Antibody variants against a Pedobacter cold-shock domain

The target was a 'cold-shock' DNA-binding domain-containing protein from Pedobacter.

Target sequence: MRKGIVTHIDILLGKGFIEDENQQDISFPLNYTHHSIQTGSIVEFDIALGTDGLFATDVQSIASNEAVMTG

Starting antibody Fv, numbered sequentially along each chain: VH: QVQLVQSGAEVKKPGSSVKVSCKASGYTFTQAAYNWVRQAPGQGLEYLGIILPSLDLINYNEKFKGRVTITADKSTSTAYMELSSLRSEDTAVYYCARIEIPESGSDESKEVWGQGTMVTVSS VL: DVVMTQSPLSLPVTLGQPASISCRSSQSLVHKYGYNLLYWFQQRPGQSPRRLIYQASNRASGVPDRFSGSGSGTDFTLKISRVEAEDVGVYYCMQVLDNRQTFGQGTKLEIK

A model of the two together, with the target as the first chain:
């Protein structure tokens, strides 16, 4: 499991975007999200290979962002 | 075959409300967002709001804050838009559009529009 | 609020000639991840709108290749390489920053 923060949700693209602990960006499809996810959600996730490269799977909220993100 | 069908035309008095339905037949309802746009006679397109039912995500045009309510009923595969405190300026064709959430790894979302619902507000 | 400005608002074109429609936004439409959050729509007389171009330059499925979109940031262009009779209608650009949609005023394309 990897961890990150949801930085953006784009309904028209059907994607959310996560910045992981290595400051790498990864997207996830909105139609496979299990919980109410919003910008600022601290999440854990797995990675899979899709048609357009790597994407996040099994995205789950774990806490607010007070403990994970440091500037 | 697949269809996005809106409720019929309505004539309303000022101060009343209207609720327009948008039924998605032949689609997986929860794999899409439902977008609401209106067009006054002879005018351009104007956004009202969007709902993604799978995540209960809703965004409204702030111009309509407090007057527009967008909902979805998963059991009937139907999205709704309700506009309250109607004015003559609300006379328009109201469209819904279904924006399919792309499969993982794809960038193109498919988009289908309903036929439109004419709402006439007159005293 | 993001303001979308189209020009021209009326575009008479001779059949078979090119057409060009400009769209300008008051803010950059470049998403953090490089996408331009701009769309083009066509509305033929008496019909519902349909999407022509997504993410500034990508043709939607079923759109003829005579339609192309270009631009980035604040300035965008829709081109029709050879106008056909079926292209008559109103063309709208639309931005989608933060899931908020704003349409341009529309450009009415007519055959001269």

All structures here, and every verdict on whether an edit helped or hurt binding, were computed rather than measured.

The first candidate changed D to G at VH position 107, in CDR-H3, and was predicted to be neutral. The aspartate had formed a salt bridge with target K15, but also sat near the like charge of target D52. Glycine removed both interactions and made a backbone hydrogen bond to target D52, while VH P102 gained one to target N31. The gains and losses may have cancelled. The starting design remained the running best.

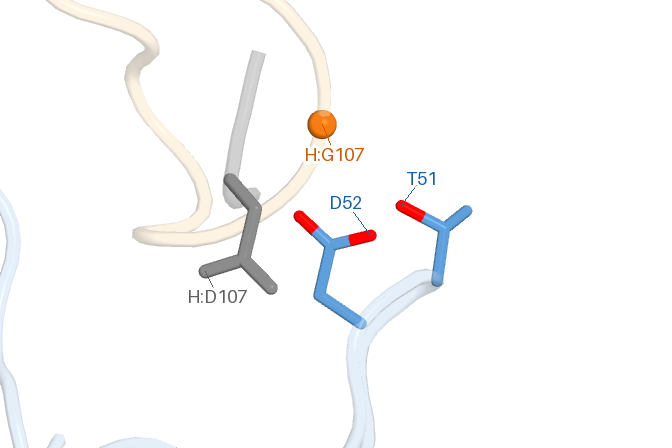
VH D107G near target T51 and D52, with the old binder laid onto the new pose, the old side chain in gray, the new residue in orange and target residues in blue. These views use one predicted model apiece and draw its polar contacts as dashes; the text follows the consensus of the predictions, so the two can differ.

Changing I to L at VH position 50, in CDR-H2, left computed binding about the same. Both isomers rested against target I11, preserving a hydrophobic pairing. Elsewhere, VH G105 and S106 gained hydrogen bonds, while the salt bridge to target K15 and some packing on target L30 and N31 disappeared. The edit was not kept.

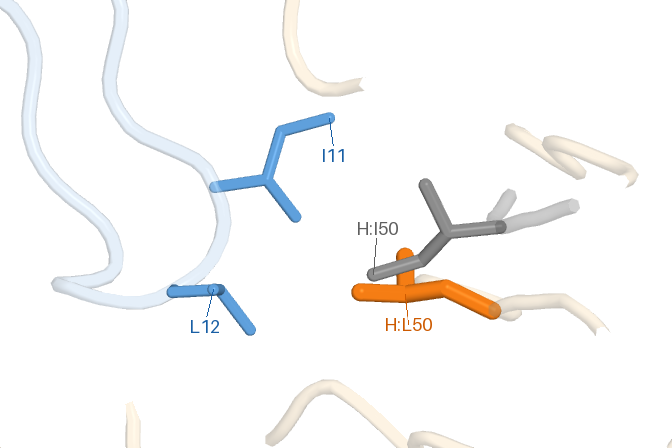
VH I50L beside target I11 and L12.

An edit from P to Y at VH position 102, in CDR-H3, was predicted to be neutral. The proline had only grazed target L13, G14 and N31, and the much larger tyrosine found no lasting partner. The pose shifted, bringing VL H31 against target L13 and separating VH D107 from both of its charged neighbours on the target. The running best did not change.

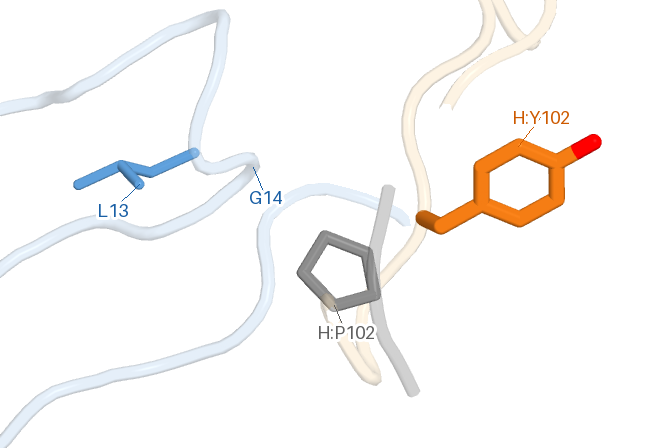
VH P102Y with target L13 and G14.

With S changed to L at VH position 54, in CDR-H2, the modelled interaction got stronger. The serine had made no consistent contact, whereas leucine reached target N31. Nearby, VH Q31 also settled against target N31 and VH L55 met target H35, although VL H31 lost its packing on target H8 and VL K32 its salt bridge with target E19. A longer, nonpolar side chain probably helped the antibody close onto this target loop. The candidate became the running best.

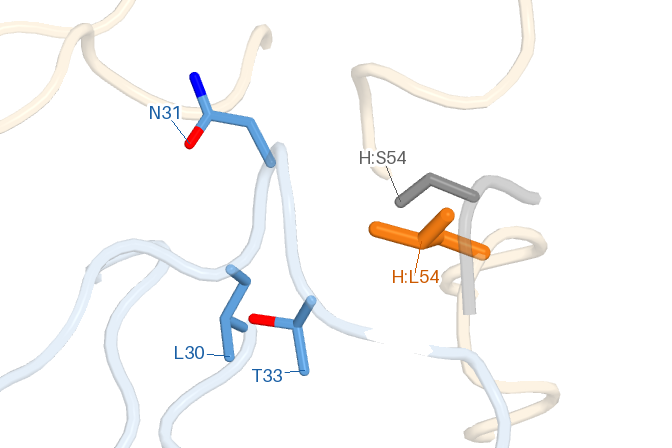
VH S54L alongside target L30, N31 and T33.

Computed binding went down when Y was changed to L at VL position 35, in CDR-L1. The tyrosine had lain across target L13, K15 and F17, and leucine held on to F17 alone. VH L57 also came away from target I9, while VL H31 regained its packing on target H8. Hydrophobicity was apparently not enough here without the breadth of the ring, and the tyrosine stayed.

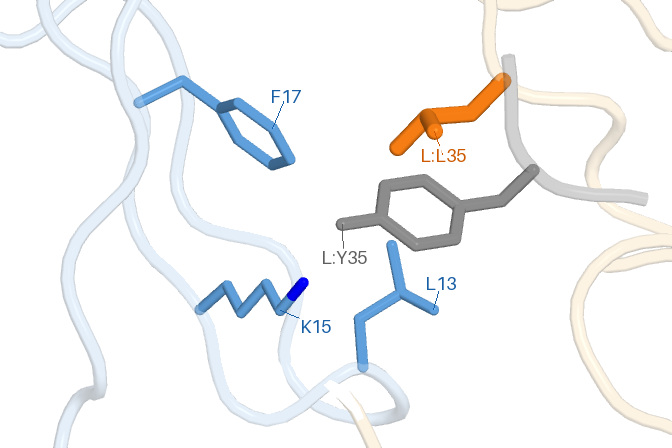
VL Y35L with target L13, K15 and F17.

Going from G to S at VH position 105, in CDR-H3, made little difference to the modelled interaction. The glycine backbone had hydrogen-bonded to target T51 and D52. Serine kept no stable contact, and VH D107 lost its salt bridge with target K15, though VH Q31 picked up target Y32. This suggested that the polar contacts in this stretch contributed little overall. The edit was not carried forward.

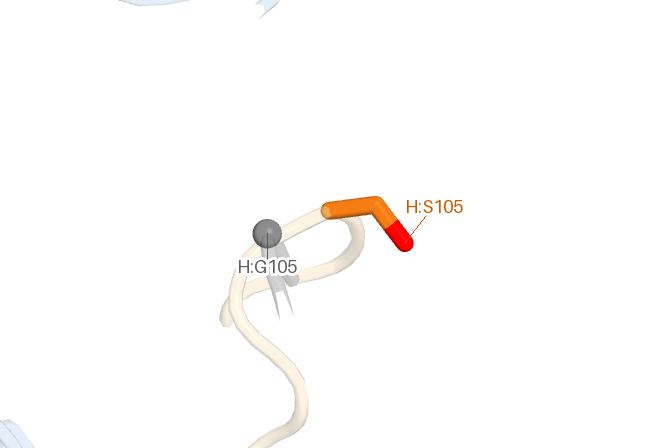
VH G105S, with the old binder laid onto the new pose and no target residue close enough to be drawn.

The next candidate, E to D at VH position 103, was predicted to be neutral. Either acid sat at the fringe of target N31 and Y32, so shortening this CDR-H3 side chain preserved its charge and disturbed little. A backbone hydrogen bond from VH D107 to target D52 was lost without evident cost. The running best kept its glutamate.

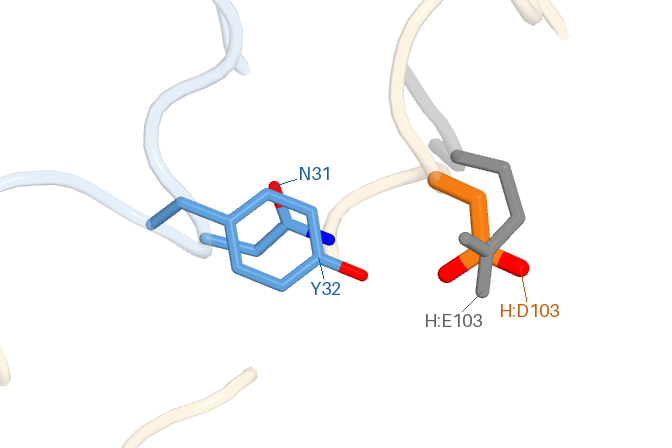
VH E103D near target N31 and Y32.

Changing S to P at VH position 104 was predicted to be beneficial. The serine had touched target F55, and proline kept that contact while adding target P29. VH Q31 gained target Y32, whereas VH L55 lost target T33 and VH D107 lost its backbone hydrogen bond to target D52. Proline offers a compact nonpolar ring and restricts the backbone, so it may have both improved the fit and steadied CDR-H3. This candidate, which also carried VH L54, became the running best.

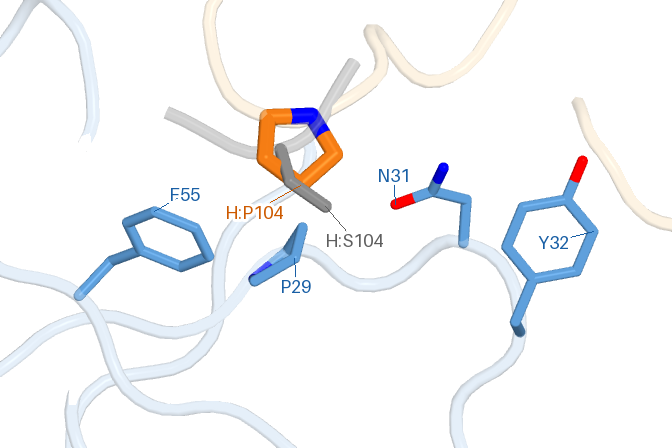
VH S104P among target P29, N31, Y32 and F55.

The modelled interaction got weaker with I changed to M at VH position 50. Both residues lay against target I11 and L12, so the contacts did not explain the drop. Since leucine had been tolerated earlier, one possibility is that this spot suits a branched side chain better than a long, flexible one. Isoleucine was retained.

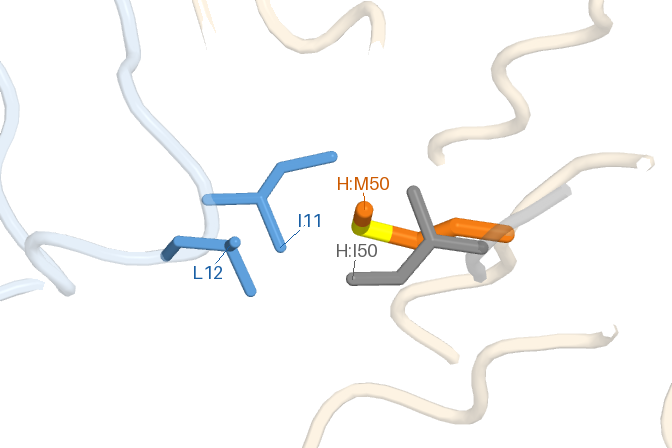
VH I50M beside target I11 and L12.

An edit from P to S at VH position 102 lowered computed binding. Proline had skimmed target L13, G14, P29 and N31, and serine stayed faintly in touch with only L13 and N31. VH L55 regained target T33. Such light contacts offered no clear explanation, particularly as tyrosine had been tolerated here. Side-chain bulk may have mattered, or the loop may have become more sensitive once VH P104 was present. The edit was dropped.

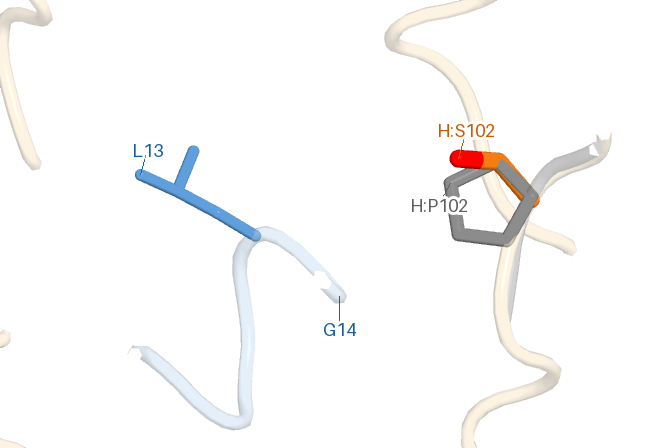
VH P102S with target L13 and G14.

At VL position 55, in CDR-L2, changing Q to Y was predicted to be deleterious. Glutamine had leaned on target L13. Tyrosine did too, and it also reached target F17 and hydrogen-bonded to target D10. Packing elsewhere was rearranged, with gains at target L30 and G14, but VL Y35 lost target L13, VH Q31 lost target Y32 and VH L55 lost target I9. Accommodating the ring may have cost more than its new contacts returned. The running best stood.

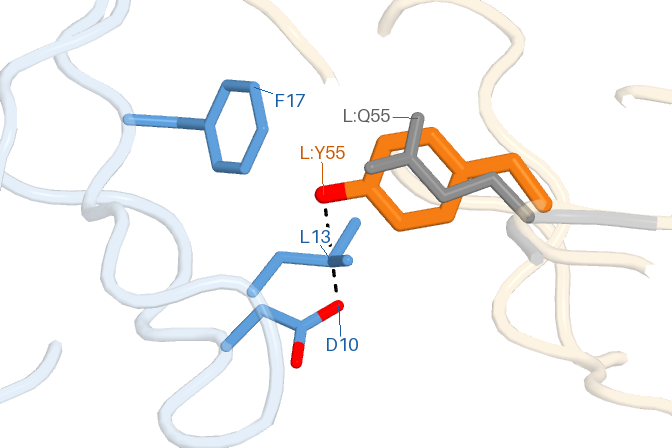
VL Q55Y with target D10, L13 and F17, the old binder laid onto the new pose.

Changing Y to F at VL position 39, in CDR-L1, weakened the modelled interaction. Tyrosine had been just within reach of target L12 and L13, and phenylalanine made no persistent contact. The two differ only by a hydroxyl, which may have filled space or helped position nearby antibody residues, though the sparse contacts left the cause uncertain. Tyrosine was kept.

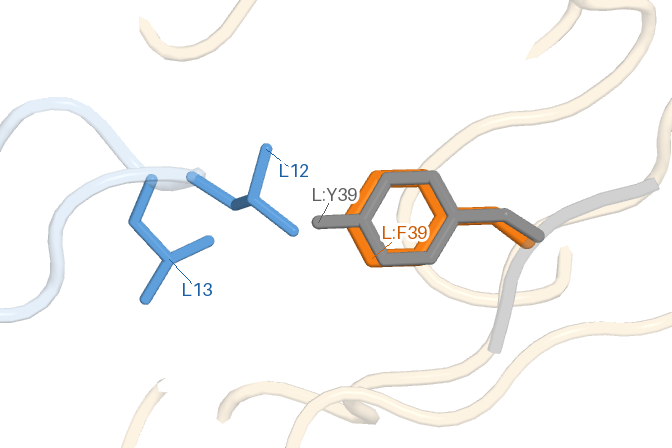
VL Y39F near target L12 and L13.

Computed binding held steady when L was changed to Y at VL position 37, also in CDR-L1. Tyrosine preserved the leucine's contact with target L13 and added packing and a hydrogen bond with target D10. Meanwhile, VH I50 lost target L12, VH P104 lost target F55 and VH G105 lost its hydrogen bond to target T51. The local gain seemed to be offset on the VH side, and the edit was not adopted.

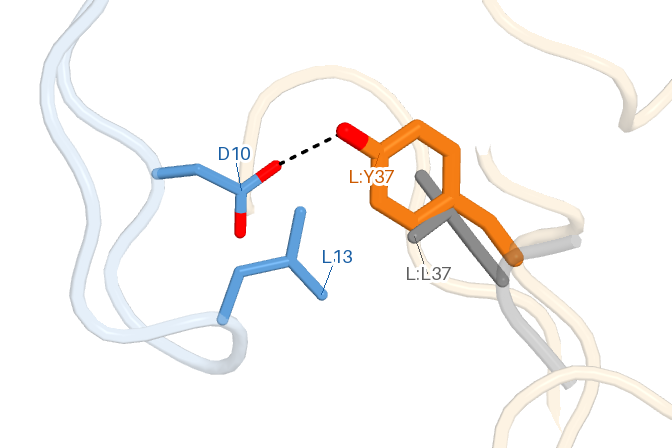
VL L37Y beside target D10 and L13.

A candidate with Y changed to H at VL position 33 was predicted to be neutral. This CDR-L1 tyrosine had hydrogen-bonded to target T7 and lain against target H8, F17 and D25. Histidine kept the packing on target F17 and D25 and hydrogen-bonded to D25 instead. A smaller polar ring could apparently do much the same job. The running best kept tyrosine.

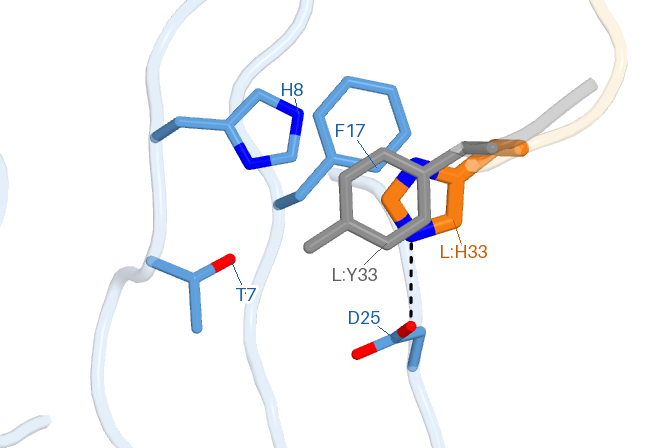
VL Y33H with target T7, H8, F17 and D25.

Computed binding fell sharply with L changed to D at VH position 52, in CDR-H2. The leucine had only brushed target I11 and L30, yet with aspartate the antibody could not be placed on the target with confidence, so there were no new contacts to interpret. A likely reason is the cost of stripping water from a charged group beside hydrophobic residues. The edit was discarded.

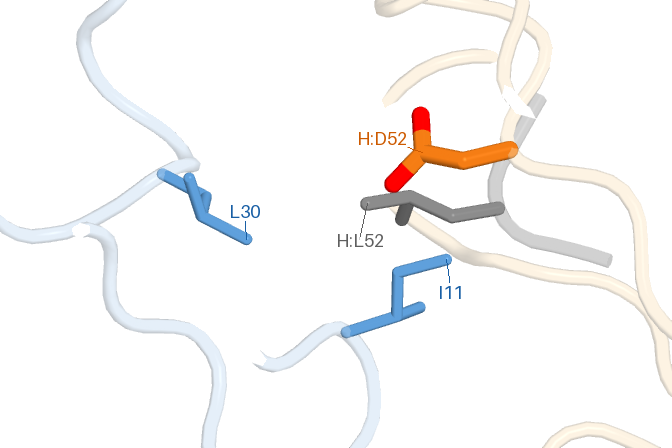
VH L52D with target I11 and L30.

When H was changed to N at VL position 31, in CDR-L1, computed binding went up. Histidine had hydrogen-bonded to target H8 and pressed against target F17, whereas asparagine made only glancing contact with target D10 and L13. VL Y39 gained packing on target L12 as VH I50 lost it. These contacts did not readily account for the improvement, although the smaller residue may have let VL sit more comfortably against the target helix. This candidate became the running best.

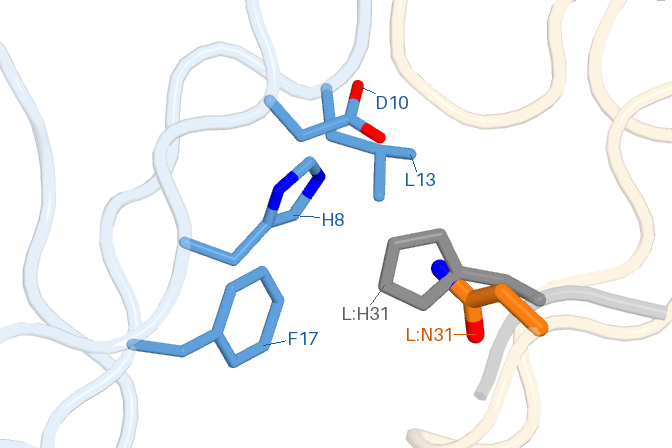
VL H31N among target H8, D10, L13 and F17.

Changing Y to D at VL position 35 was predicted to be deleterious. Aspartate stayed against target L13 but gave up the tyrosine's contacts with target K15 and F17, and it formed no salt bridge with that lysine. As with leucine at this position, a smaller side chain seemed unable to span the patch. The running best was unchanged.

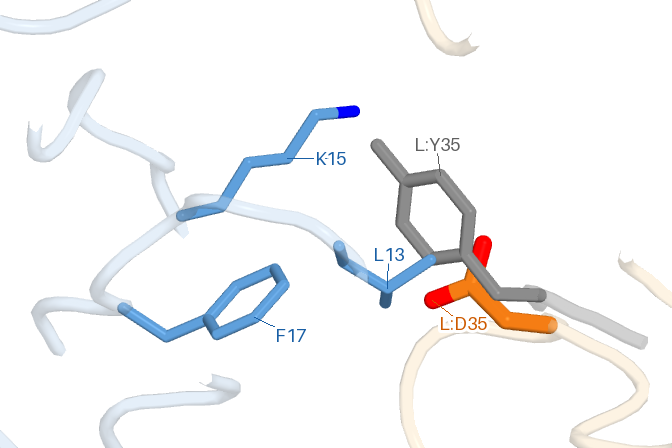
VL Y35D with target L13, K15 and F17.

The best design overall combined S to L at VH position 54, S to P at VH position 104 and H to N at VL position 31. Its predicted binding was far better than that of the starting design, and its interface was modelled with moderate confidence.

Final sequence: VH: QVQLVQSGAEVKKPGSSVKVSCKASGYTFTQAAYNWVRQAPGQGLEYLGIILPLLDLINYNEKFKGRVTITADKSTSTAYMELSSLRSEDTAVYYCARIEIPEPGSDESKEVWGQGTMVTVSS VL: DVVMTQSPLSLPVTLGQPASISCRSSQSLVNKYGYNLLYWFQQRPGQSPRRLIYQASNRASGVPDRFSGSGSGTDFTLKISRVEAEDVGVYYCMQVLDNRQTFGQGTKLEIK

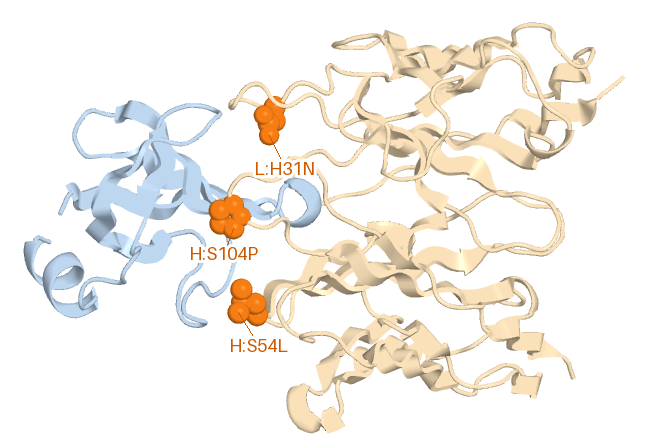
The whole final complex, with the target in pale blue, the antibody in pale orange and the side chains that differ from the start as orange spheres.

Taken together, the predictions favored a binder that surrounded the target's helical I11, L12 and L13 with mostly hydrophobic side chains. In the final model, VH I50, L52 and L57 met target I11, while VH I99 and VL Y39 and V96 met target L12. VH P102 and VL Y35, L37 and Q55 gathered around target L13, and VL N99 hydrogen-bonded to the backbone of target I9 and I11. Several of these positions were never varied, but the variants pointed to a branched aliphatic residue at VH 50, a nonpolar one at VH 52 and tyrosine at VL 39.

Around target F17, the predictions favored tyrosine at VL 35, a polar ring at VL 33 and asparagine over histidine at VL 31. Near target P29 and N31, they favored proline at VH 104 and leucine at VH 54, although that leucine was not among the final model's steady contacts. The salt bridge to target K15 appeared dispensable. The clearest thing to avoid was a negative charge at VH 52. Computed binding also suffered from leucine or aspartate at VL 35, phenylalanine at VL 39, methionine at VH 50, serine at VH 102 and, despite its added contacts, tyrosine at VL 55.